The target is immunity protein 27 of a polymorphic toxin system from Pseudomonadota, or possibly one domain of it. Its binding site spans a helix, neighbouring strands and glycine-containing loops, and the binder is an antibody Fv.

Target sequence: MNIQPAETKIVGKWILENGKLVADAVTKRIDYLTNNKLVEVGRSDDGWSVLYFDKADERYWELSYPESELHGGGAPSLETVSQDAAIKKYKISG

Starting design: VH: QVQLVQSGAEVKKPGASVKVSCKASGYTSRNYNIHWVRQAPGQGLEWMGYIYPHSGYTKYNEKFKGKATMTSDTSASTAYMELSSLRSDDTAVYYCARFEPIVRRNFYWGQGTTVTVSS VL: DIVMTQSPSTLSASVGDRVTITCKASQSIGYEFAWYQQKPGKAPKLLISDAINLESGVPSRFSGSGSGTEFTLTISSLQPDDFATYFCQQYYRRTSTFGQGTKLEIK

Computed backbone of the complex, before any changes:
Amino acid sequence: MNIQPAETKIVGKWILENGKLVADAVTKRIDYLTNNKLVEVGRSDDGWSVLYFDKADERYWELSYPESELHGGGAPSLETVSQDAAIKKYKISG
Amino acid sequence: QVQLVQSGAEVKKPGASVKVSCKASGYTSRNYNIHWVRQAPGQGLEWMGYIYPHSGYTKYNEKFKGKATMTSDTSASTAYMELSSLRSDDTAVYYCARFEPIVRRNFYWGQGTTVTVSS
Amino acid sequence: DIVMTQSPSTLSASVGDRVTITCKASQSIGYEFAWYQQKPGKAPKLLISDAINLESGVPSRFSGSGSGTEFTLTISSLQPDDFATYFCQQYYRRTSTFGQGTKLEIK
């Protein structure tokens, strides 16, 4: 469940299991990370982009829901963003 | 379990306004938005728009722009929908519904609020 | 806006019948689709989420199928409790629209 140093993008999918459309293991991992390991430090006005901070390695992660993905549309994606981009978009200090 | 409790029924005259409330309980996540849905008597369901309560950001169905105003009070865990310049054809049941997008893409519905507009 | 076209508008059937209700989206919406049951004076009750997921507590005689632009609700053996109005809903790209409804009546 811990984030590896080389990870920069964690992309969830909706998958078919036993006749049901369910969140995949990566989506469940994103849910776990955003609730237990990462600290929310910003949100977009519409609430569909959320900025997190990883205290362990001081990286910023952005949660989003890619609208254009054909097979996993609407599933969460967690991706690192630079500190400069985070400051500009989310009006954070630091 | 999230519960949405809406304010009680309202009877109004044409030209008045009404503000319907939708209070959430059992809330544990900030990754949600509140949708409003109208159902006129004997009619289907019409999506009115949504609000992201934390920022107050709104997106309206074009049909309801200028008629409906959605607001929120996050300290009270309550969303509001106000209808202005009421007409008899605004008579309907108004539902709030909470959408949570991450693990389950489900709507949790309030019980509905009947608004009656009559002379 | 994504238009949801539901058919038929009224369906007459007897207890024990197999019934199907269809809903067509004006564009592809993947699996971001739900079916609801509504009885007079009651809020809509979610039956099927994500086009195919039977909600907890909903009888197994209900099933959903389809993806993209065409969706079907099936009741395999109609029971007296199933006479109601049924609505489809799309929730693609953070908006929502509903079908006009199908009233399922006793024959």

All structures and binding effects here are computed predictions, not experimental measurements. HC and LC mark the antibody's heavy and light chains, each numbered sequentially. Every step mutates the best design so far, called the parent.

Step 1 pairs HC I102Y with LC N53W. In CDR-H3, HC Ile102 rests against target Asp31 and Tyr65. In CDR-L2, LC Asn53 touches target Lys20 and Leu21 and hydrogen-bonds to the latter's backbone. Computed binding for the pair is far weaker. The model cannot place this variant reliably, so there are no new contacts to interpret, and neither mutation can be singled out.

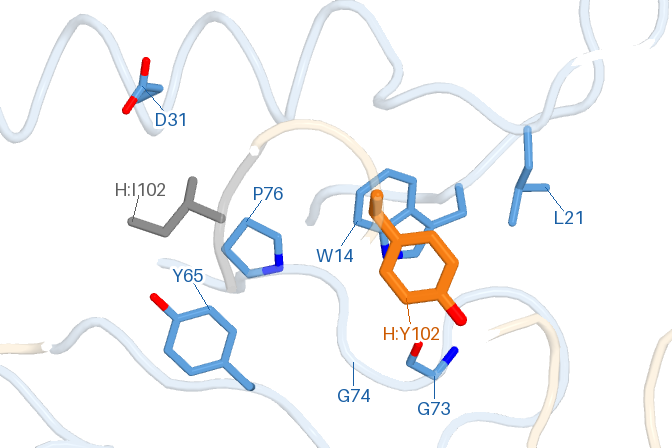
HC I102Y laid onto the parent's pose, with the old side chain gray, the new one orange, and target residues including Asp31, Tyr65 and Pro76 blue. Here and below, any dashes link polar atoms that lie close in one sampled model; only those that persist from model to model count as bonds in the text.

Step 2 combines HC Y57N and HC V103L. HC Tyr57, in CDR-H2, lies against the target loop at Asp45 and Asp46, while HC Val103, in CDR-H3, meets the target helix at Asp31. When it comes to this pair, predicted binding gets better, and the variant becomes the parent. HC Asn57 contacts target Arg43 and Gly47 and hydrogen-bonds to the backbone of Ser44 and Asp45. The longer HC Leu103 reaches target Lys28 as well as Asp31. Either change could account for the gain.

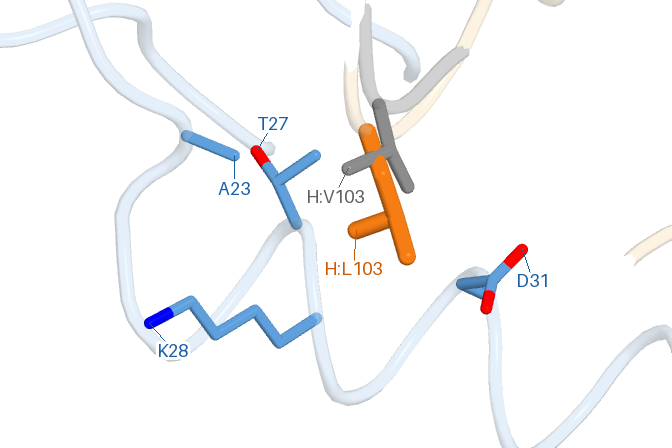
HC V103L beside target Ala23, Thr27, Lys28 and Asp31.

Step 3 makes HC I102V, trimming one carbon from a side chain that now sits against target Asp31 and Leu63. The binder bearing it is predicted to underperform the parent by a wide margin. Valine only grazes the target, which suggests that isoleucine's extra reach is needed for close packing.

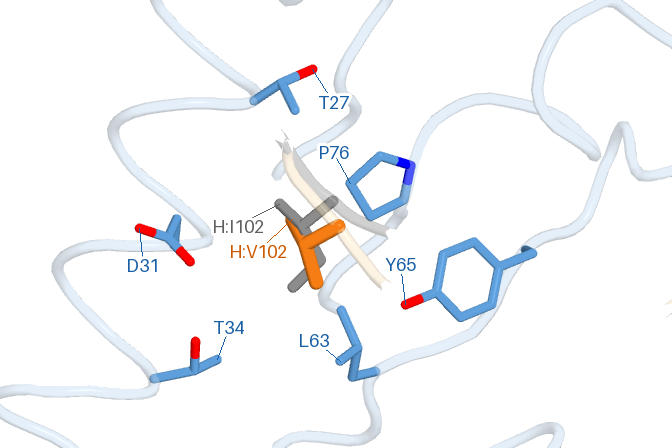
HC I102V among target residues including Asp31, Leu63, Tyr65 and Pro76.

Step 4 tries HC N57F, replacing the asparagine that touches target Arg43 and Gly47 and bonds to the backbone between them. As I read the prediction, this is a gain for binding, and it is carried forward. Phenylalanine gives up those hydrogen bonds but lies across target Arg43, Asp45, Asp46 and Gly47. Broader packing probably outweighs the lost bonds, since even charged residues offer nonpolar carbon surface.

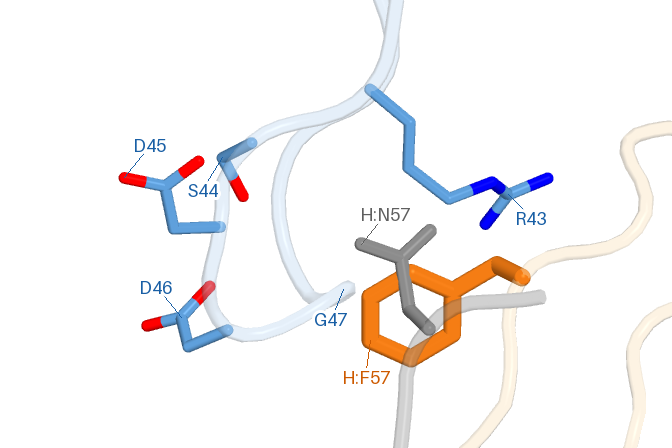
HC N57F along the target stretch from Arg43 to Gly47.

Step 5 introduces HC I102L, exchanging the isoleucine on target Asp31 and Leu63 for its isomer. With this mutation, the modelled complex seems more loosely bound. Leucine contacts target Asp31 and Pro76, and its backbone bonds to Tyr65, but it loses Leu63 and the antibody shifts. As size is unchanged, the position of the branch appears to matter.

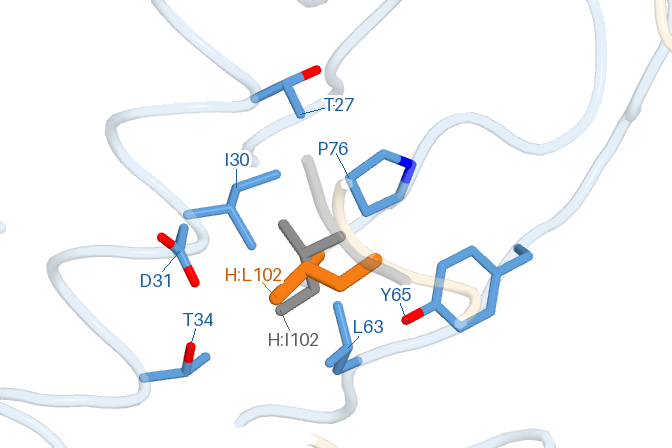
HC I102L near target Asp31, Leu63, Tyr65 and Pro76.

Step 6 makes HC R104L in CDR-H3, where the arginine leans on target Trp14. The computed result is much weaker binding. Leucine merely brushes target Tyr65, the pose moves, and HC Arg30 and Asn31 lose hydrogen bonds to the helix. Arginine's long, positively charged side chain suits a tryptophan ring, and leucine probably cannot stand in for it.

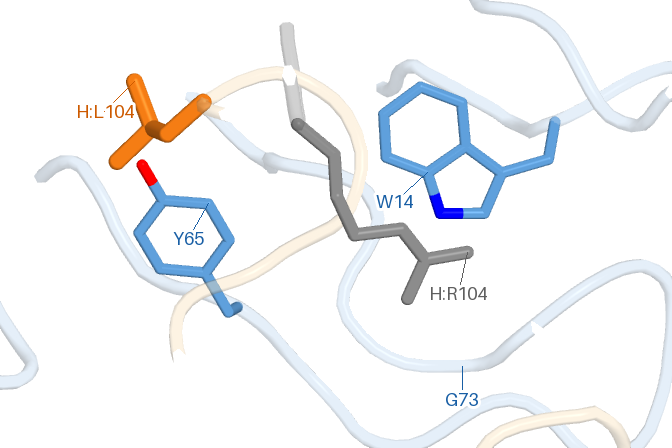
HC R104L with target Trp14, Tyr65 and Gly73.

Step 7, HC L103S, puts a small polar residue in place of the leucine lying on target Lys28 and Asp31. Here predicted binding gets far worse. Serine makes no lasting contact and the antibody settles differently, likely because a nonpolar support against the helix has gone.

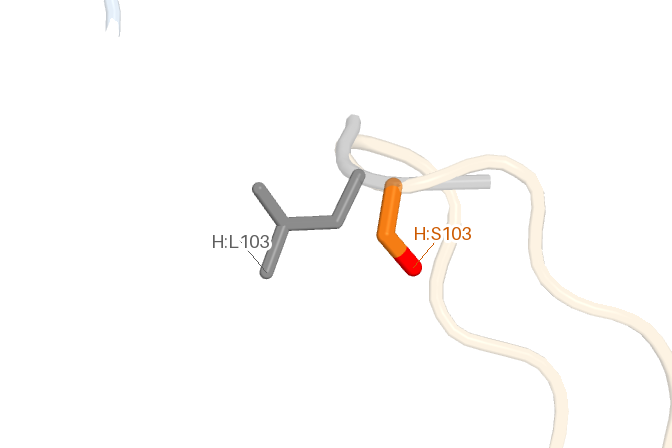
HC L103S with the parent laid onto the new pose and no target residue close enough to be drawn.

Step 8 swaps the same leucine, on target Lys28 and Asp31, for a large aromatic with HC L103W. In the model, this binder falls far short of the parent. Tryptophan touches target Trp14, Thr27, Asp31, Tyr65 and Pro76, but it leaves Lys28, the pose shifts, and CDR-H1 loses hydrogen bonds to the helix. The ring may fit only by displacing its neighbours, so wider contact at one position can accompany a poorer interface overall.

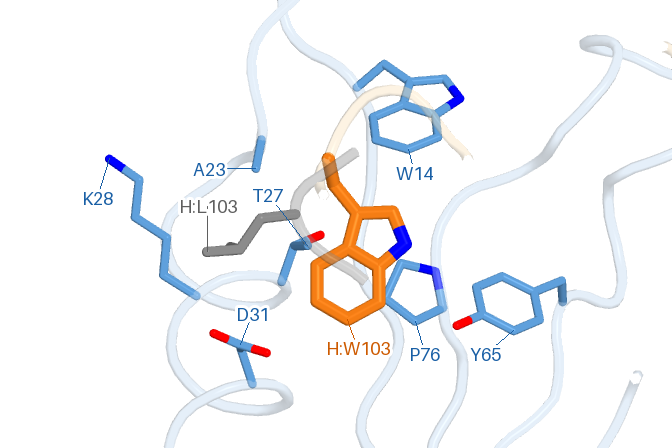
HC L103W among target Trp14, Thr27, Lys28, Asp31, Tyr65 and Pro76.

Step 9 joins HC R104D with LC R94G. HC Arg104 rests on target Trp14. LC Arg94, in CDR-L3, touches target Trp48, hydrogen-bonds to Tyr65 and the Gly47 backbone, and sits near the like-charged Arg43. I read the prediction as a large loss for binding. Neither new residue holds a contact, and the antibody changes position. This step alone cannot divide the cost between them.

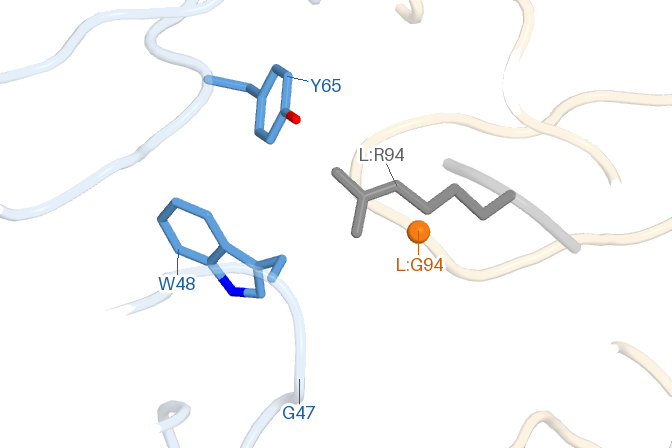
LC R94G beside target Gly47, Trp48 and Tyr65.

Step 10 makes LC E32S in CDR-L1, where the glutamate lies against target Gly72 and hydrogen-bonds to the Gly73 backbone. With serine, the predicted complex seems far more loosely bound. Serine bonds to the backbone of target Leu70, His71 and Gly72, so the local contacts do not readily explain the drop. Hydrogen bonds lost elsewhere, from HC Asn31 to target Asp31 and from LC Leu54 to target Lys20, may contribute.

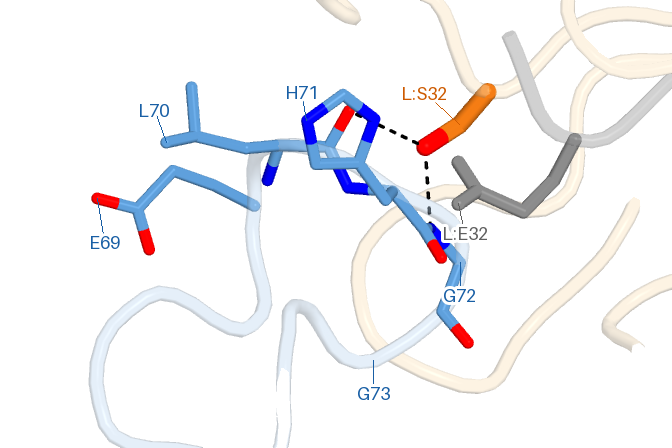
LC E32S along the target loop from Glu69 to Gly73.

Step 11 tests HC R104D alone, reversing the charge of the residue on target Trp14. Binding is computed to be far weaker. No dependable pose emerges, but this mutation by itself is enough for a large loss like that in step 9. Together with the leucine result, it suggests that arginine's length, charge or both are needed.

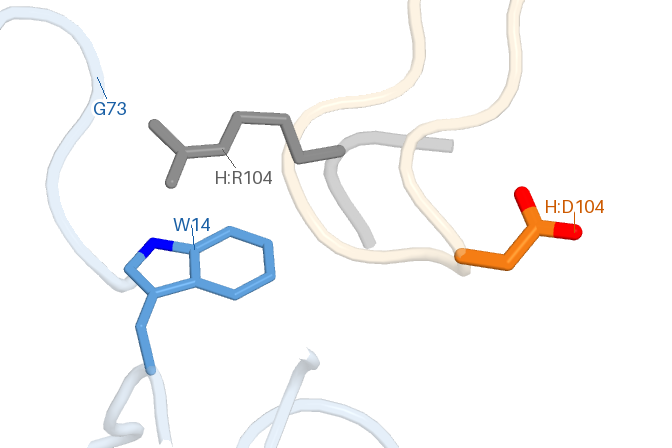
HC R104D laid onto the parent's pose, near target Trp14 and Gly73.

Step 12 combines HC F57P with LC Y31F. HC Phe57 covers target Arg43 and Asp45 through Gly47, and LC Tyr31, in CDR-L1, touches target Leu21. For this pair, predicted binding stays about where it was, and the parent is kept. Proline still meets target Arg43 and Gly47, and LC Phe31 still meets Leu21. Perhaps neither the HC aromatic ring nor the LC hydroxyl is essential, although opposing effects could be cancelling.

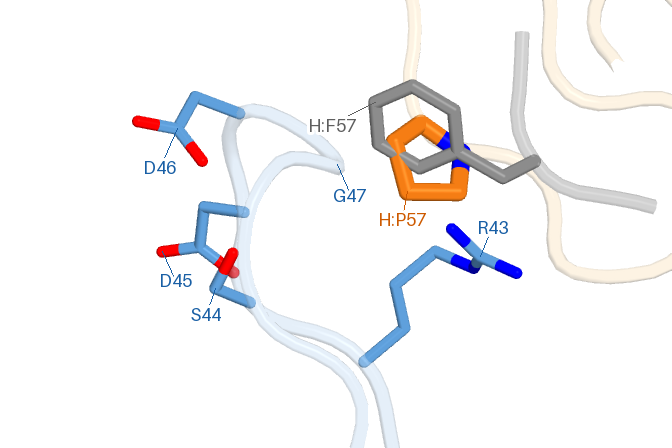
HC F57P beside target residues Arg43 through Gly47.

Step 13 makes HC Y52Q in CDR-H2, where the tyrosine presses against target Arg43. The binder carrying it is expected to underperform the parent. Glutamine hydrogen-bonds to that arginine instead, while HC Asn31 loses its bonds to target Asp31. As in step 4, a ring against target Arg43 seems to serve better than a polar amide.

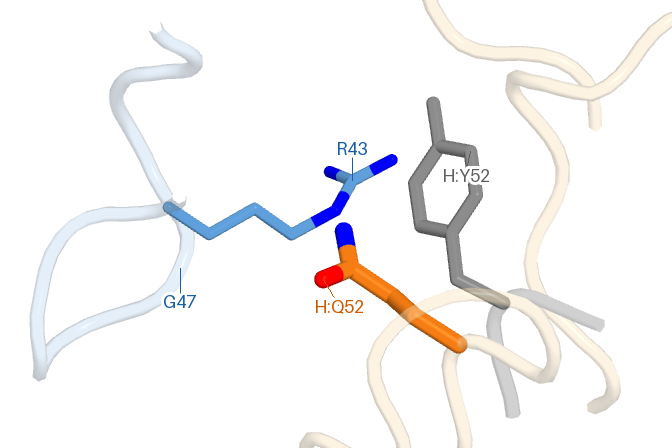
HC Y52Q with target Arg43 and Gly47.

Step 14 tests LC R94G alone, removing the side chain that contacts target Gly47, Trp48 and Tyr65 and lies near Arg43. The way I see the prediction, this is a gain for binding, and the variant becomes the parent. Glycine hardly reaches target Trp48, but HC Pro101 now packs there, and HC Tyr52 gains packing and a hydrogen bond with target Glu40. Relief of repulsion from target Arg43, or room for the heavy chain to settle, may explain it. In step 9, HC R104D apparently masked the benefit.

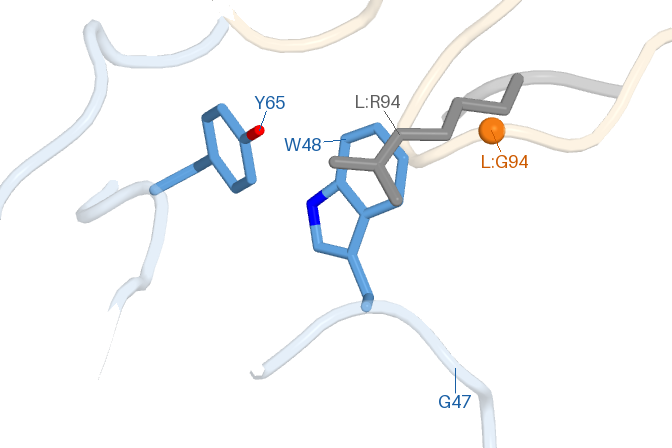
LC R94G with target Gly47, Trp48 and Tyr65.

Step 15 pairs HC I102Y with LC G30T. HC Ile102 now nestles against target Asp31, Leu63 and Pro76, while LC Gly30, in CDR-L1, just skims target Gly72 and Gly73. With both mutations, the modelled complex seems much more loosely bound. The tyrosine keeps isoleucine's partners, adds target Tyr65 and hydrogen-bonds to target Tyr52. The threonine touches target His71 and Gly72, bonding to the latter's backbone. However, HC Pro101 and Arg104 lose their packing on target Trp48 and Trp14. Added bulk may disturb CDR-H3, though neither mutation is isolated.

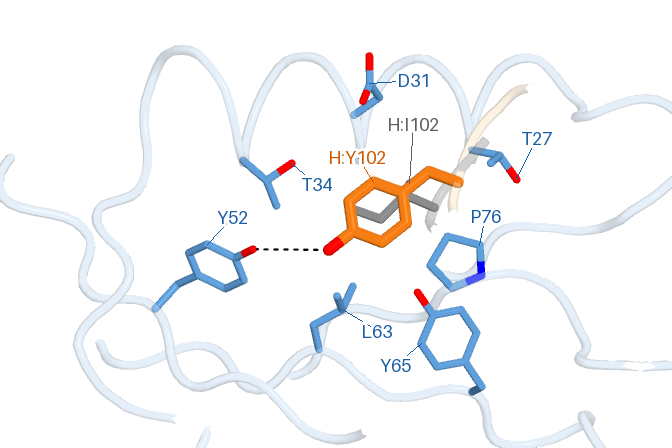
HC I102Y among target Asp31, Tyr52, Leu63, Tyr65 and Pro76.

Step 16 makes HC S29N in CDR-H1, where the serine hydrogen-bonds to target Asn35. Computed binding is essentially unaltered, so the parent stays. Asparagine bonds to both target Asn35 and Asp31. The extra bond may bring little because polar groups must give up bonds to water to form it.

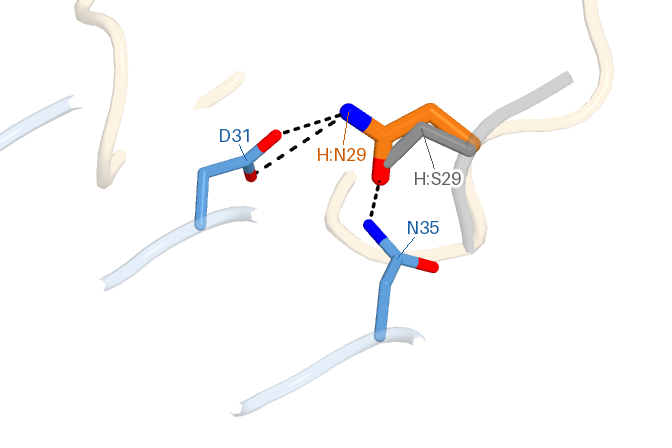
HC S29N beside target Asp31 and Asn35.

The best design overall comes from step 14. It differs from the start by HC Y57F, HC V103L and LC R94G, and is predicted to bind far better.

Final design: VH: QVQLVQSGAEVKKPGASVKVSCKASGYTSRNYNIHWVRQAPGQGLEWMGYIYPHSGFTKYNEKFKGKATMTSDTSASTAYMELSSLRSDDTAVYYCARFEPILRRNFYWGQGTTVTVSS VL: DIVMTQSPSTLSASVGDRVTITCKASQSIGYEFAWYQQKPGKAPKLLISDAINLESGVPSRFSGSGSGTEFTLTISSLQPDDFATYFCQQYYRGTSTFGQGTKLEIK

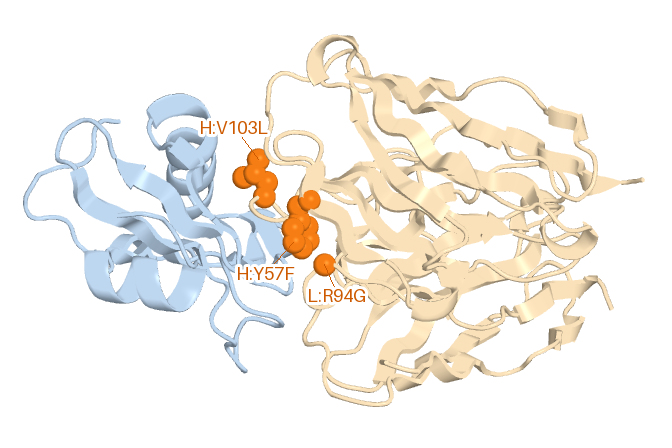
The whole final complex, with the target pale blue, the binder pale orange, and side chains that differ from the start as orange spheres.

Against this target, the predictions favor a closely fitted CDR-H3: isoleucine at HC 102 against target Asp31, Leu63 and Pro76, a medium aliphatic residue such as leucine at HC 103 against target Lys28 and Asp31, and arginine at HC 104 on target Trp14. Around target Arg43, they favor packing from HC Tyr52 and a nonpolar residue such as phenylalanine at HC 57, with glycine preferred to arginine at LC 94. Glutamate is preferred to serine at LC 32, beside target Gly72 and Gly73. CDR-H1 hydrogen bonds to the helix and CDR-L2 contacts with target Lys20 and Leu21 also feature, though their importance is less well tested.

The predictions argue against shrinking or reshaping HC Ile102, putting a very small or very bulky residue at HC 103, replacing HC Arg104, and trading ring packing on target Arg43 for hydrogen bonds. They also counsel caution over positive charge near that arginine, and over any new contact that unsettles the rest of the interface.